Side-chain requirements of a minibinder against a eukaryotic peptidylprolyl isomerase

A site lined with aromatic rings and bordered by charged side chains and exposed backbone poses a problem of balance: a binder must cover the nonpolar surface without leaving polar groups buried and unpaired. Such a site on a eukaryotic peptidylprolyl isomerase was examined through a ranked series of variants of a 68-residue minibinder. All structures and changes in binding came from computation, not measurement.

The target sequence was: MVERETQAEMDRGVTIENRSGGDGKTFPKKGDKVTIHYVGTLLDGTQFDSSRDRNDPFVTEIGVGKVIKGWDEGVPQLSVGERATLVATPDYAYGSRGFPPVIPANSTLKFDVELISIN

The starting binder was: ERITLKNVDELIQLYKETGARDDIINLAYALITYAKRLIREADPSDTDLIEESKMVIKRLEAFIKAIR

Here is the predicted structure of the unmutated complex.
Amino acid sequence: MVERETQAEMDRGVTIENRSGGDGKTFPKKGDKVTIHYVGTLLDGTQFDSSRDRNDPFVTEIGVGKVIKGWDEGVPQLSVGERATLVATPDYAYGSRGFPPVIPANSTLKFDVELISIN
Amino acid sequence: ERITLKNVDELIQLYKETGARDDIINLAYALITYAKRLIREADPSDTDLIEESKMVIKRLEAFIKAIR
Repeated sequence: MVERETQAEMDRGVTIENRSGGDGKTFPKKGDKVTIHYVGTLLDGTQFDSSRDRNDPFVTEIGVGKVIKGWDEGVPQLSVGERATLVATPDYAYGSRGFPPVIPANSTLKFDVELISIN
Repeated sequence: ERITLKNVDELIQLYKETGARDDIINLAYALITYAKRLIREADPSDTDLIEESKMVIKRLEAFIKAIR
């Protein structure tokens, strides 16, 4: 029996890859303000946005529905200083509708994120 | 491939449906990035595409300022 994805597969909406850094102990809580850098790409590698290119880290309240589910559930798993790739399924991003022409329907999105600070 | 003010209207509608303000700001930045690429890569004689893409950028910048 192959269980490696069974428990989370049926509703896994975000996975975390390429984790590096972080203090391993300071994690965002629901409602915290987080400051992050991100680079968003489609699975084919097309970059659709980058806070790094704008030199403008993004600030948002996490866990409260102000950002896509992939961020709301993925970012709290990172500790301060951590970089990682969040891979969000369509249901945890923009769904079957997408947001053309930038985000096609049924797109899985990758975000190279860095959690810079909390509050 | 072409971007128009209809795309801005659709973003505003998505904001109304979701209330996900900061995500909508992220999408607005993504649309601005897309529009800038269209302008950069456009045949200079396609003035309709260039002018409409510039108008979309201005509208998105104003929208971001209004909801931040």

Each round altered the running best, initially the starting binder, and substitutions were carried forward only when predicted binding improved.

The first round made L11V/L14D in the binder's first helix, where both leucines rested on target Phe99. The variant's engagement with the target likely remained steady. Val11 still reached Phe99, while Asp14 formed a salt bridge with target Arg97, which may have offset the lost nonpolar contact.

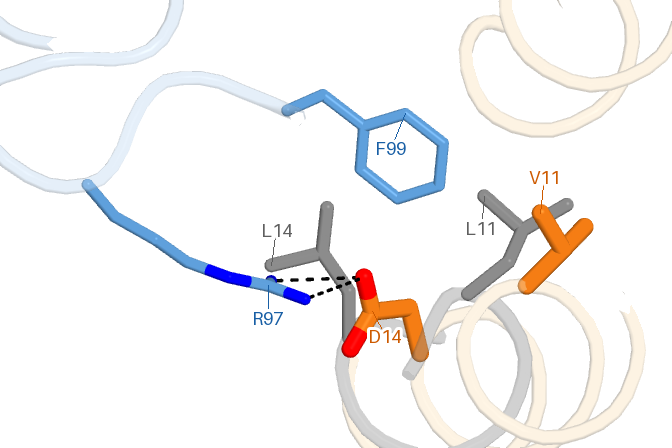
L11V/L14D is shown beside target Arg97 and Phe99, with old side chains gray, new ones orange and target residues blue. Each close-up shows one of several predicted models, with close polar atoms joined by dashes; a bond that most other predictions lack is treated as absent in the text.

In round two, L11M/A30L replaced the leucine against target Phe99 and a second-helix alanine against target Phe48. The variant showed greatly reduced predicted binding. Met11 had no lasting contact, while Leu30 met target Phe48, Asp49 and Val102. Crowding by Leu30, poorer packing by Met11, or both could have been responsible.

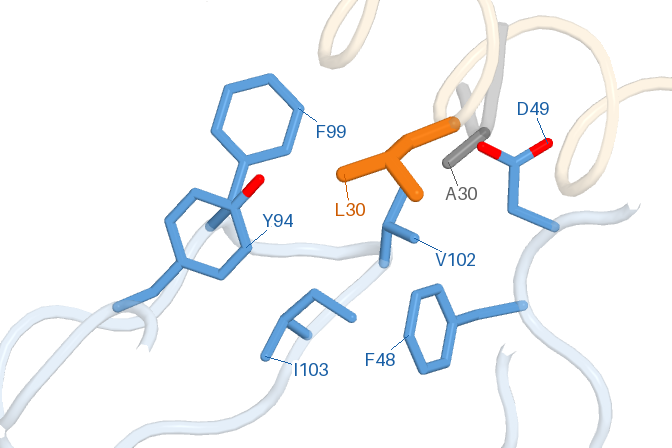
A30L is shown among target Phe48, Asp49, Phe99 and Val102.

Round three introduced A20Y/Y29W, changing a loop alanine that grazed target Lys66 and a second-helix tyrosine lying against target Arg54. According to the prediction, the pair made the binder worse at holding the target. Tyr20 spread over target Lys66, Val67 and Ile68, but Trp29 found no stable partner, so losing Arg54 may have outweighed the added packing.

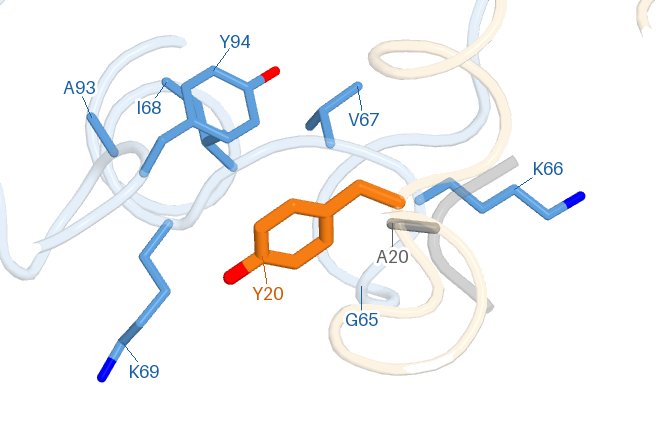
A20Y is shown beside target Lys66, Val67 and Ile68.

Round four made E17Q/R21Y. Binder Glu17 had formed a salt bridge with target Arg97, whereas binder Arg21 had no persistent partner. If these substitutions were made, binding would probably be untouched. Gln17 gave up the bridge and Tyr21 settled against target Gly65 and Lys66, changes that either cancelled or mattered little.

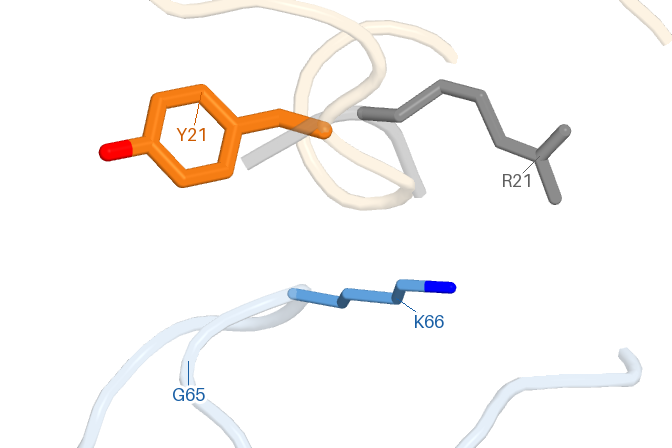
R21Y is shown beside target Gly65 and Lys66.

In round five, D22S replaced an aspartate early in the second helix that touched target Phe58, Thr60 and Lys66 and hydrogen-bonded to the threonine. Per the model, binding moved upward, and this variant became the running best. Ser22 preserved the hydrogen bond and the contacts with Phe58 and Lys66. A neutral hydroxyl may have been cheaper to shield from water than a carboxylate in this setting.

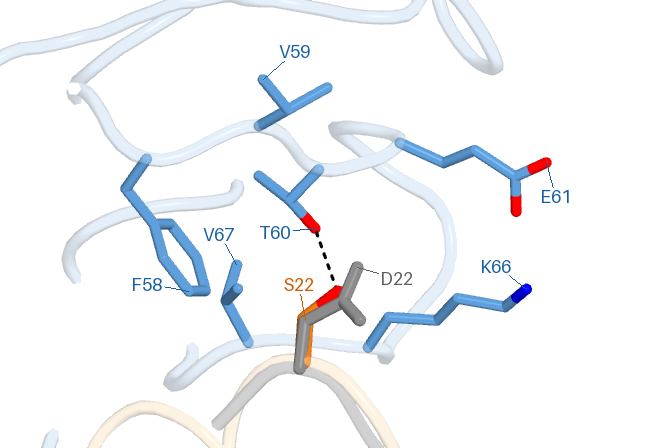
D22S is shown with target Phe58, Thr60 and Lys66.

Round six combined S22W/N26F. Both original residues lay against target Phe58, the serine hydrogen-bonding to target Thr60 and the asparagine to target Tyr38. The pair seemed to leave predicted affinity far lower. Both hydrogen bonds disappeared, although Phe26 reached target Tyr38, Phe48, Phe58, Tyr94 and Phe111. Aromatic packing apparently could not repay the lost polar pairing or the added bulk.

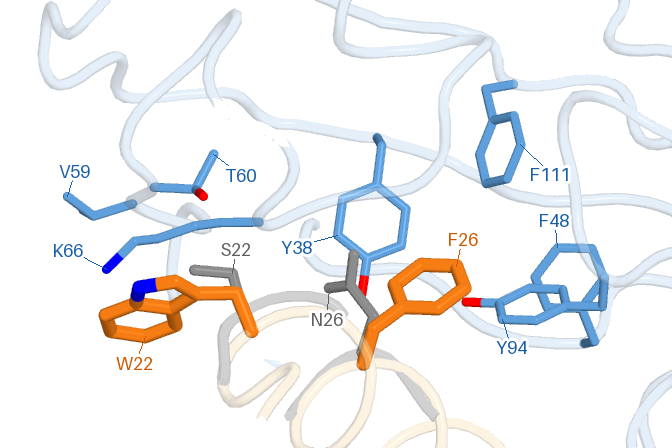
S22W/N26F is shown with target Tyr38, Phe48, Thr60, Lys66, Tyr94 and Phe111.

Round seven tested Y29Q alone, removing the ring that lay against target Arg54. Engagement with the target likely faded. Gln29 still touched Arg54, but a salt bridge between binder Arg68 and target Asp56 was lost. Together with the tryptophan variant, this suggested that tyrosine offered the arginine a flat face of suitable size.

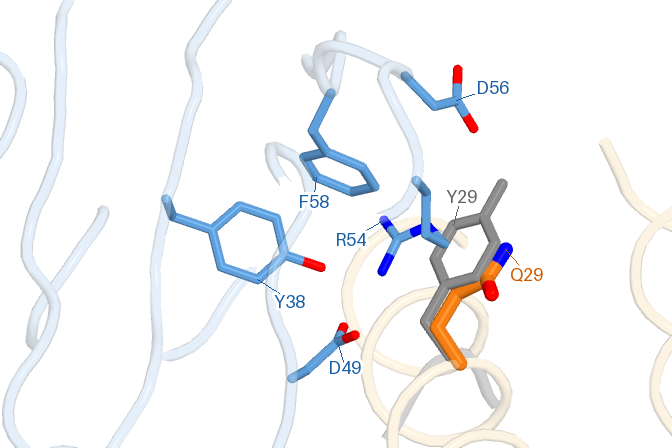
Y29Q is shown near target Arg54, Asp56 and Phe58.

In round eight, N7Y/S22Q changed a first-helix asparagine that skimmed target Phe99, Pro100 and Pro101, and the serine bonded to target Thr60. The variant showed reduced computed binding. Tyr7 leaned on the prolines, while Gln22 touched Thr60 without hydrogen-bonding to it. Glutamine may have been too long for that bond, though its effect was not isolated.

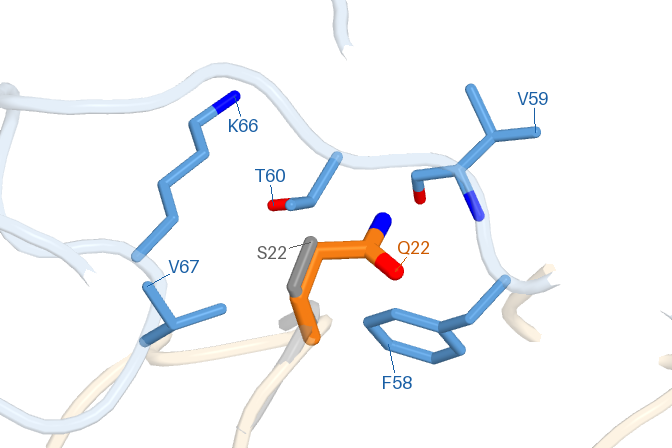
S22Q is shown with target Phe58, Thr60 and Lys66.

Round nine made A20T/S22D, replacing the alanine at the edge of target Gly65 and Lys66 and the serine paired with target Thr60. According to the prediction, the binder became better at holding the target, and both substitutions were carried forward. Asp22 hydrogen-bonded to Thr60 and, backbone to backbone, to Lys66. Binder Arg21 lost its unfavorable proximity to Lys66 and bonded to the Gly65 backbone. Because this design differed from the start only by A20T, the threonine accounted for the net gain. It scarcely touched the target and may have acted by repositioning its neighbors.

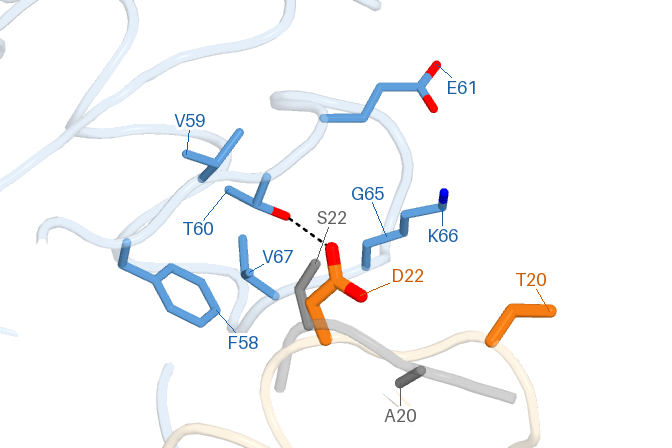
A20T/S22D is shown with target Phe58, Thr60, Gly65 and Lys66.

In round ten, L11M/T33I altered the leucine on target Phe99 and a second-helix threonine on target Phe48. If the pair were made, binding would probably be severely compromised. Met11 retained Phe99, while Ile33 shifted to target Asp49, plausibly a poor neighbor for a hydrocarbon. However, L11M had also featured in an earlier large loss, so either substitution could have been responsible.

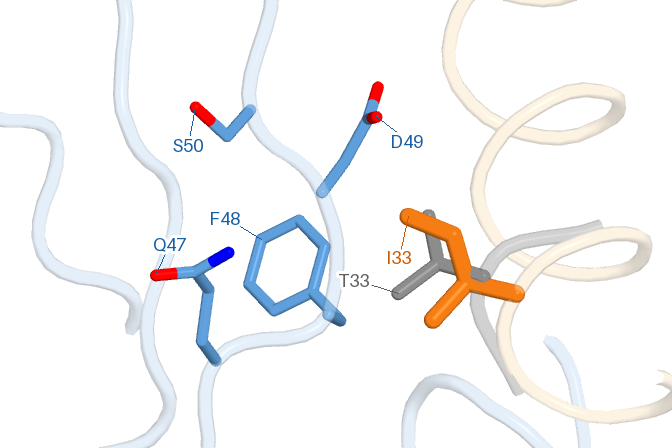
T33I is shown beside target Gln47, Phe48 and Asp49.

Round eleven introduced D23Y/L31S. Binder Asp23 had touched target Val67 and bonded to the backbone of target Lys66 and Ile68, while binder Leu31 lay against target Phe99 and Val102. Modelled binding moved upward, making this the running best. Tyr23 kept the backbone bond to Lys66 and packed against target Ile68 and Tyr94, and binder Asn26 gained target Trp71. Ser31 made only glancing contact. The ring probably suited this nonpolar patch better than a carboxylate, although neither substitution was tested alone.

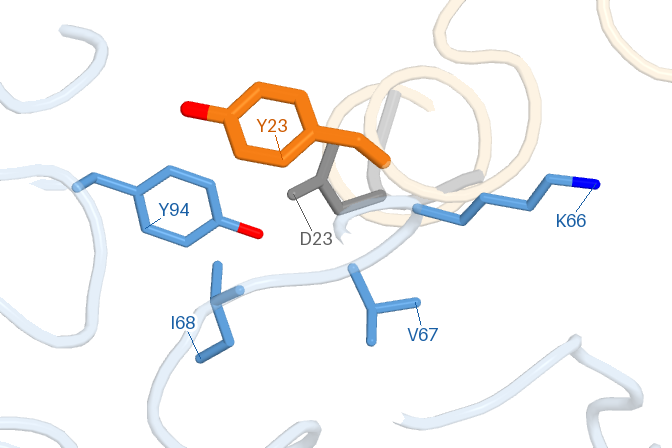
D23Y is shown with target Lys66, Val67, Ile68 and Tyr94.

In round twelve, N26L replaced the asparagine now lying against target Phe58 and Trp71. It seemed to leave expected affinity where it was. Leu26 added target Tyr38 and Val67, while binder Asp22 lost its packing against target Thr60. The pocket apparently accepted leucine without rewarding the extra contact.

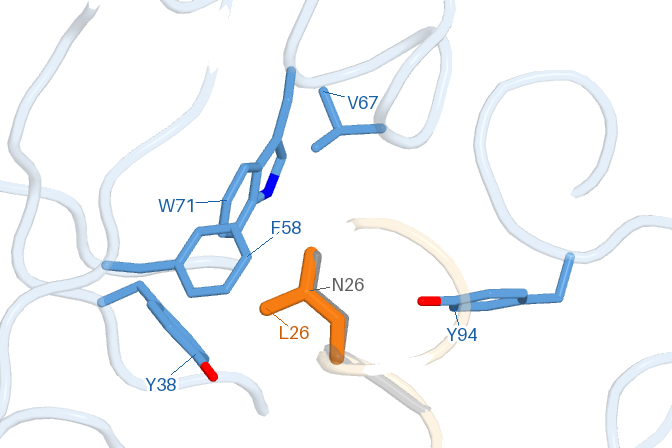
N26L is shown among target Tyr38, Phe58, Val67 and Trp71.

Round thirteen made N7D/T20K, at an asparagine that brushed the target's Phe99 loop and a threonine just within reach of target Gly65. Engagement likely remained steady. Asp7 stayed peripheral, and Lys20 hydrogen-bonded to the Gly65 backbone, perhaps gaining little because water competes well at an interface's rim.

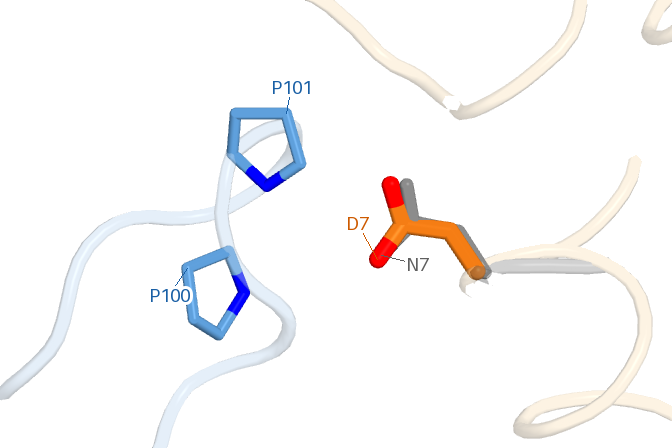
N7D is shown beside target Pro100 and Pro101.

In round fourteen, D22Y/S31T changed the aspartate bonded to target Thr60 and the serine lightly touching target Phe99 and Val102. The variant showed reduced predicted binding. Thr31 packed against Val102, and Tyr22 stretched along the target strand from Phe58 to Glu61 without the Thr60 hydrogen bond. As with tryptophan and glutamine here, losing that bond was a plausible cause.

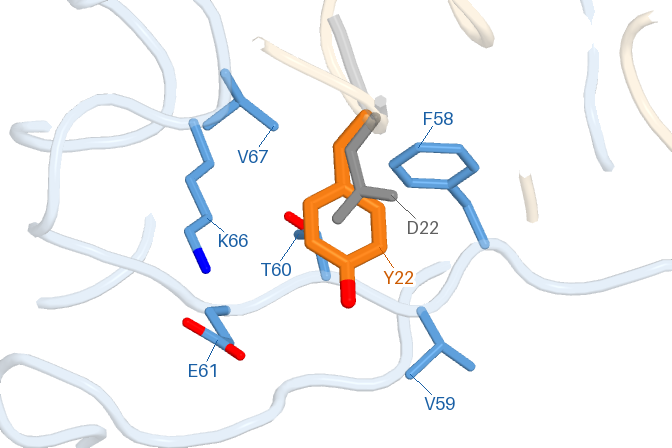
D22Y is shown along target Phe58, Val59, Thr60 and Glu61.

Round fifteen combined I3W/A30V. The loop isoleucine had only skirted target Pro101 and Val102, and the alanine target Phe48, Asp49 and Val102. According to the prediction, the binder became worse at holding the target. Val30 packed against the alanine's neighbors, and both new residues reached target Phe99, which binder Leu11 lost. Displacement of Leu11, or crowding like that proposed for Leu30, could explain the decline.

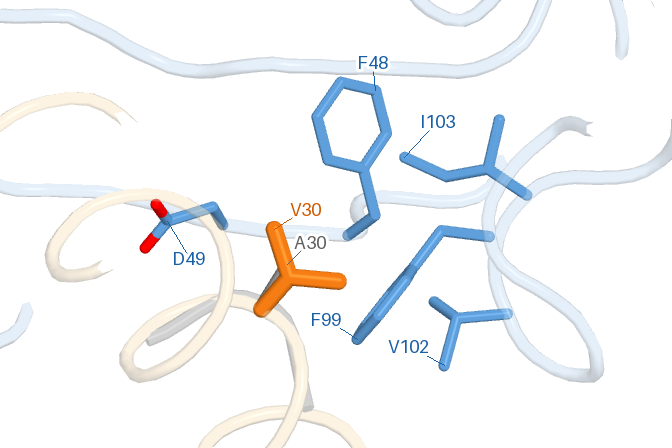
A30V is shown among target Phe48, Asp49, Phe99 and Val102.

Round sixteen tested T33N, at the threonine resting on target Phe48. If it were made, binding would probably be unaffected. Asn33 kept that contact and hydrogen-bonded to the backbone of target Gln47 and Phe48, possibly just repaying the cost of stripping water from its amide.

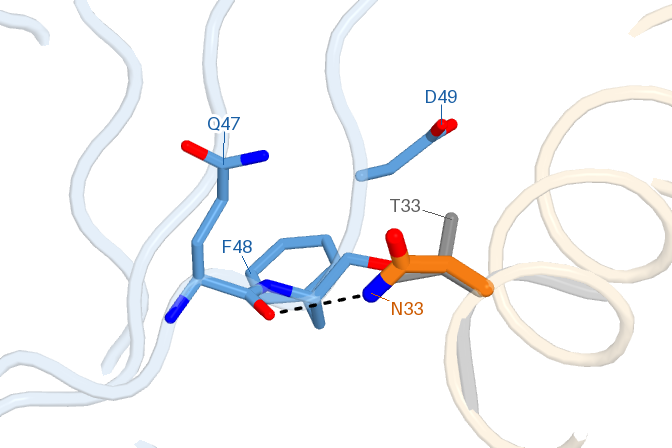
T33N is shown with target Gln47, Phe48 and Asp49.

In round seventeen, L27P/Y34F replaced a leucine against target Tyr94 and Phe99 and a tyrosine against target Pro101 and Val102. Per the model, binding moved sharply downward. Both new residues kept those partners, so their contacts did not explain the loss. Proline lacks the backbone hydrogen that a helix needs and may have distorted the second helix, though Y34F could not be excluded.

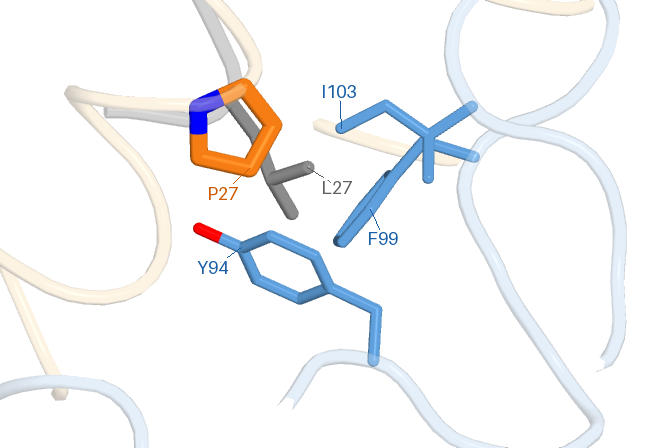
L27P is shown beside target Tyr94, Phe99 and Ile103.

Round eighteen made Y23W/N26Q, changing the tyrosine on target Ile68 and Tyr94 and the asparagine on target Phe58 and Trp71. The pair appeared to leave predicted affinity where it was. Trp23 moved onto target Val67 and kept its backbone bond, while Gln26 retained only Phe58. New packing by binder Leu14 and Ala30 may have compensated.

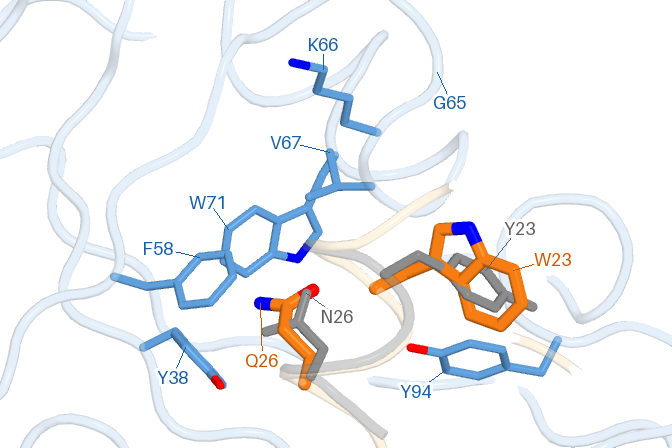
Y23W/N26Q is shown with target Phe58, Lys66, Val67, Trp71 and Tyr94.

The best design overall came from round eleven. It carried A20T/D23Y/L31S, had a confidently modelled interface, and ranked far above the start in predicted binding.

Its sequence was: ERITLKNVDELIQLYKETGTRDYIINLAYASITYAKRLIREADPSDTDLIEESKMVIKRLEAFIKAIR

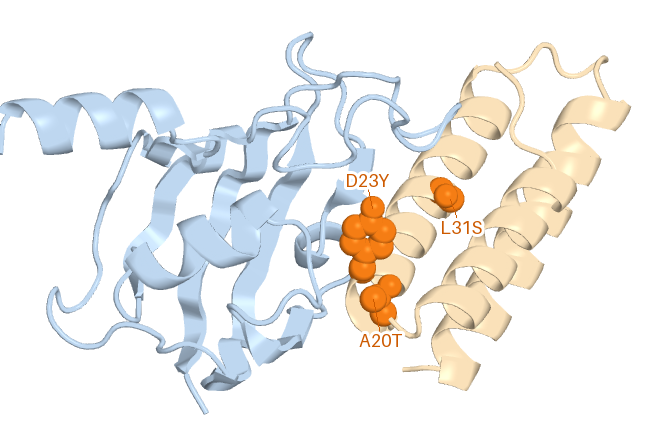
The whole complex is shown with the target pale blue, the binder pale orange and the side chains of A20T/D23Y/L31S as orange spheres.

For this target, the predictions favored an interface carried by the binder's second helix. Position 22 did best with a short side chain, aspartate or serine, able to hydrogen-bond to target Thr60. An aromatic residue at 23, accompanied by serine at 31, suited the patch around target Val67, Ile68 and Tyr94, and threonine was preferred to alanine at loop position 20. Binder Ile25 and a medium-sized residue at 26 covered target Phe58, while binder Tyr29 faced target Arg54 and a small polar residue at 33 met target Phe48. Binder Leu11, Leu27 and Tyr34 supplied nonpolar surface to the target loop from Phe99 to Val102.

The predictions disfavored replacing binder Tyr29 with glutamine. Less certainly, since they were seen only in pairs, they also disfavored long or bulky residues at 22, phenylalanine at 26, proline at 27, tryptophan at 29, enlargement of Ala30, methionine at 11 and isoleucine at 33. Added contact alone was a poor guide, particularly when it cost an existing hydrogen bond.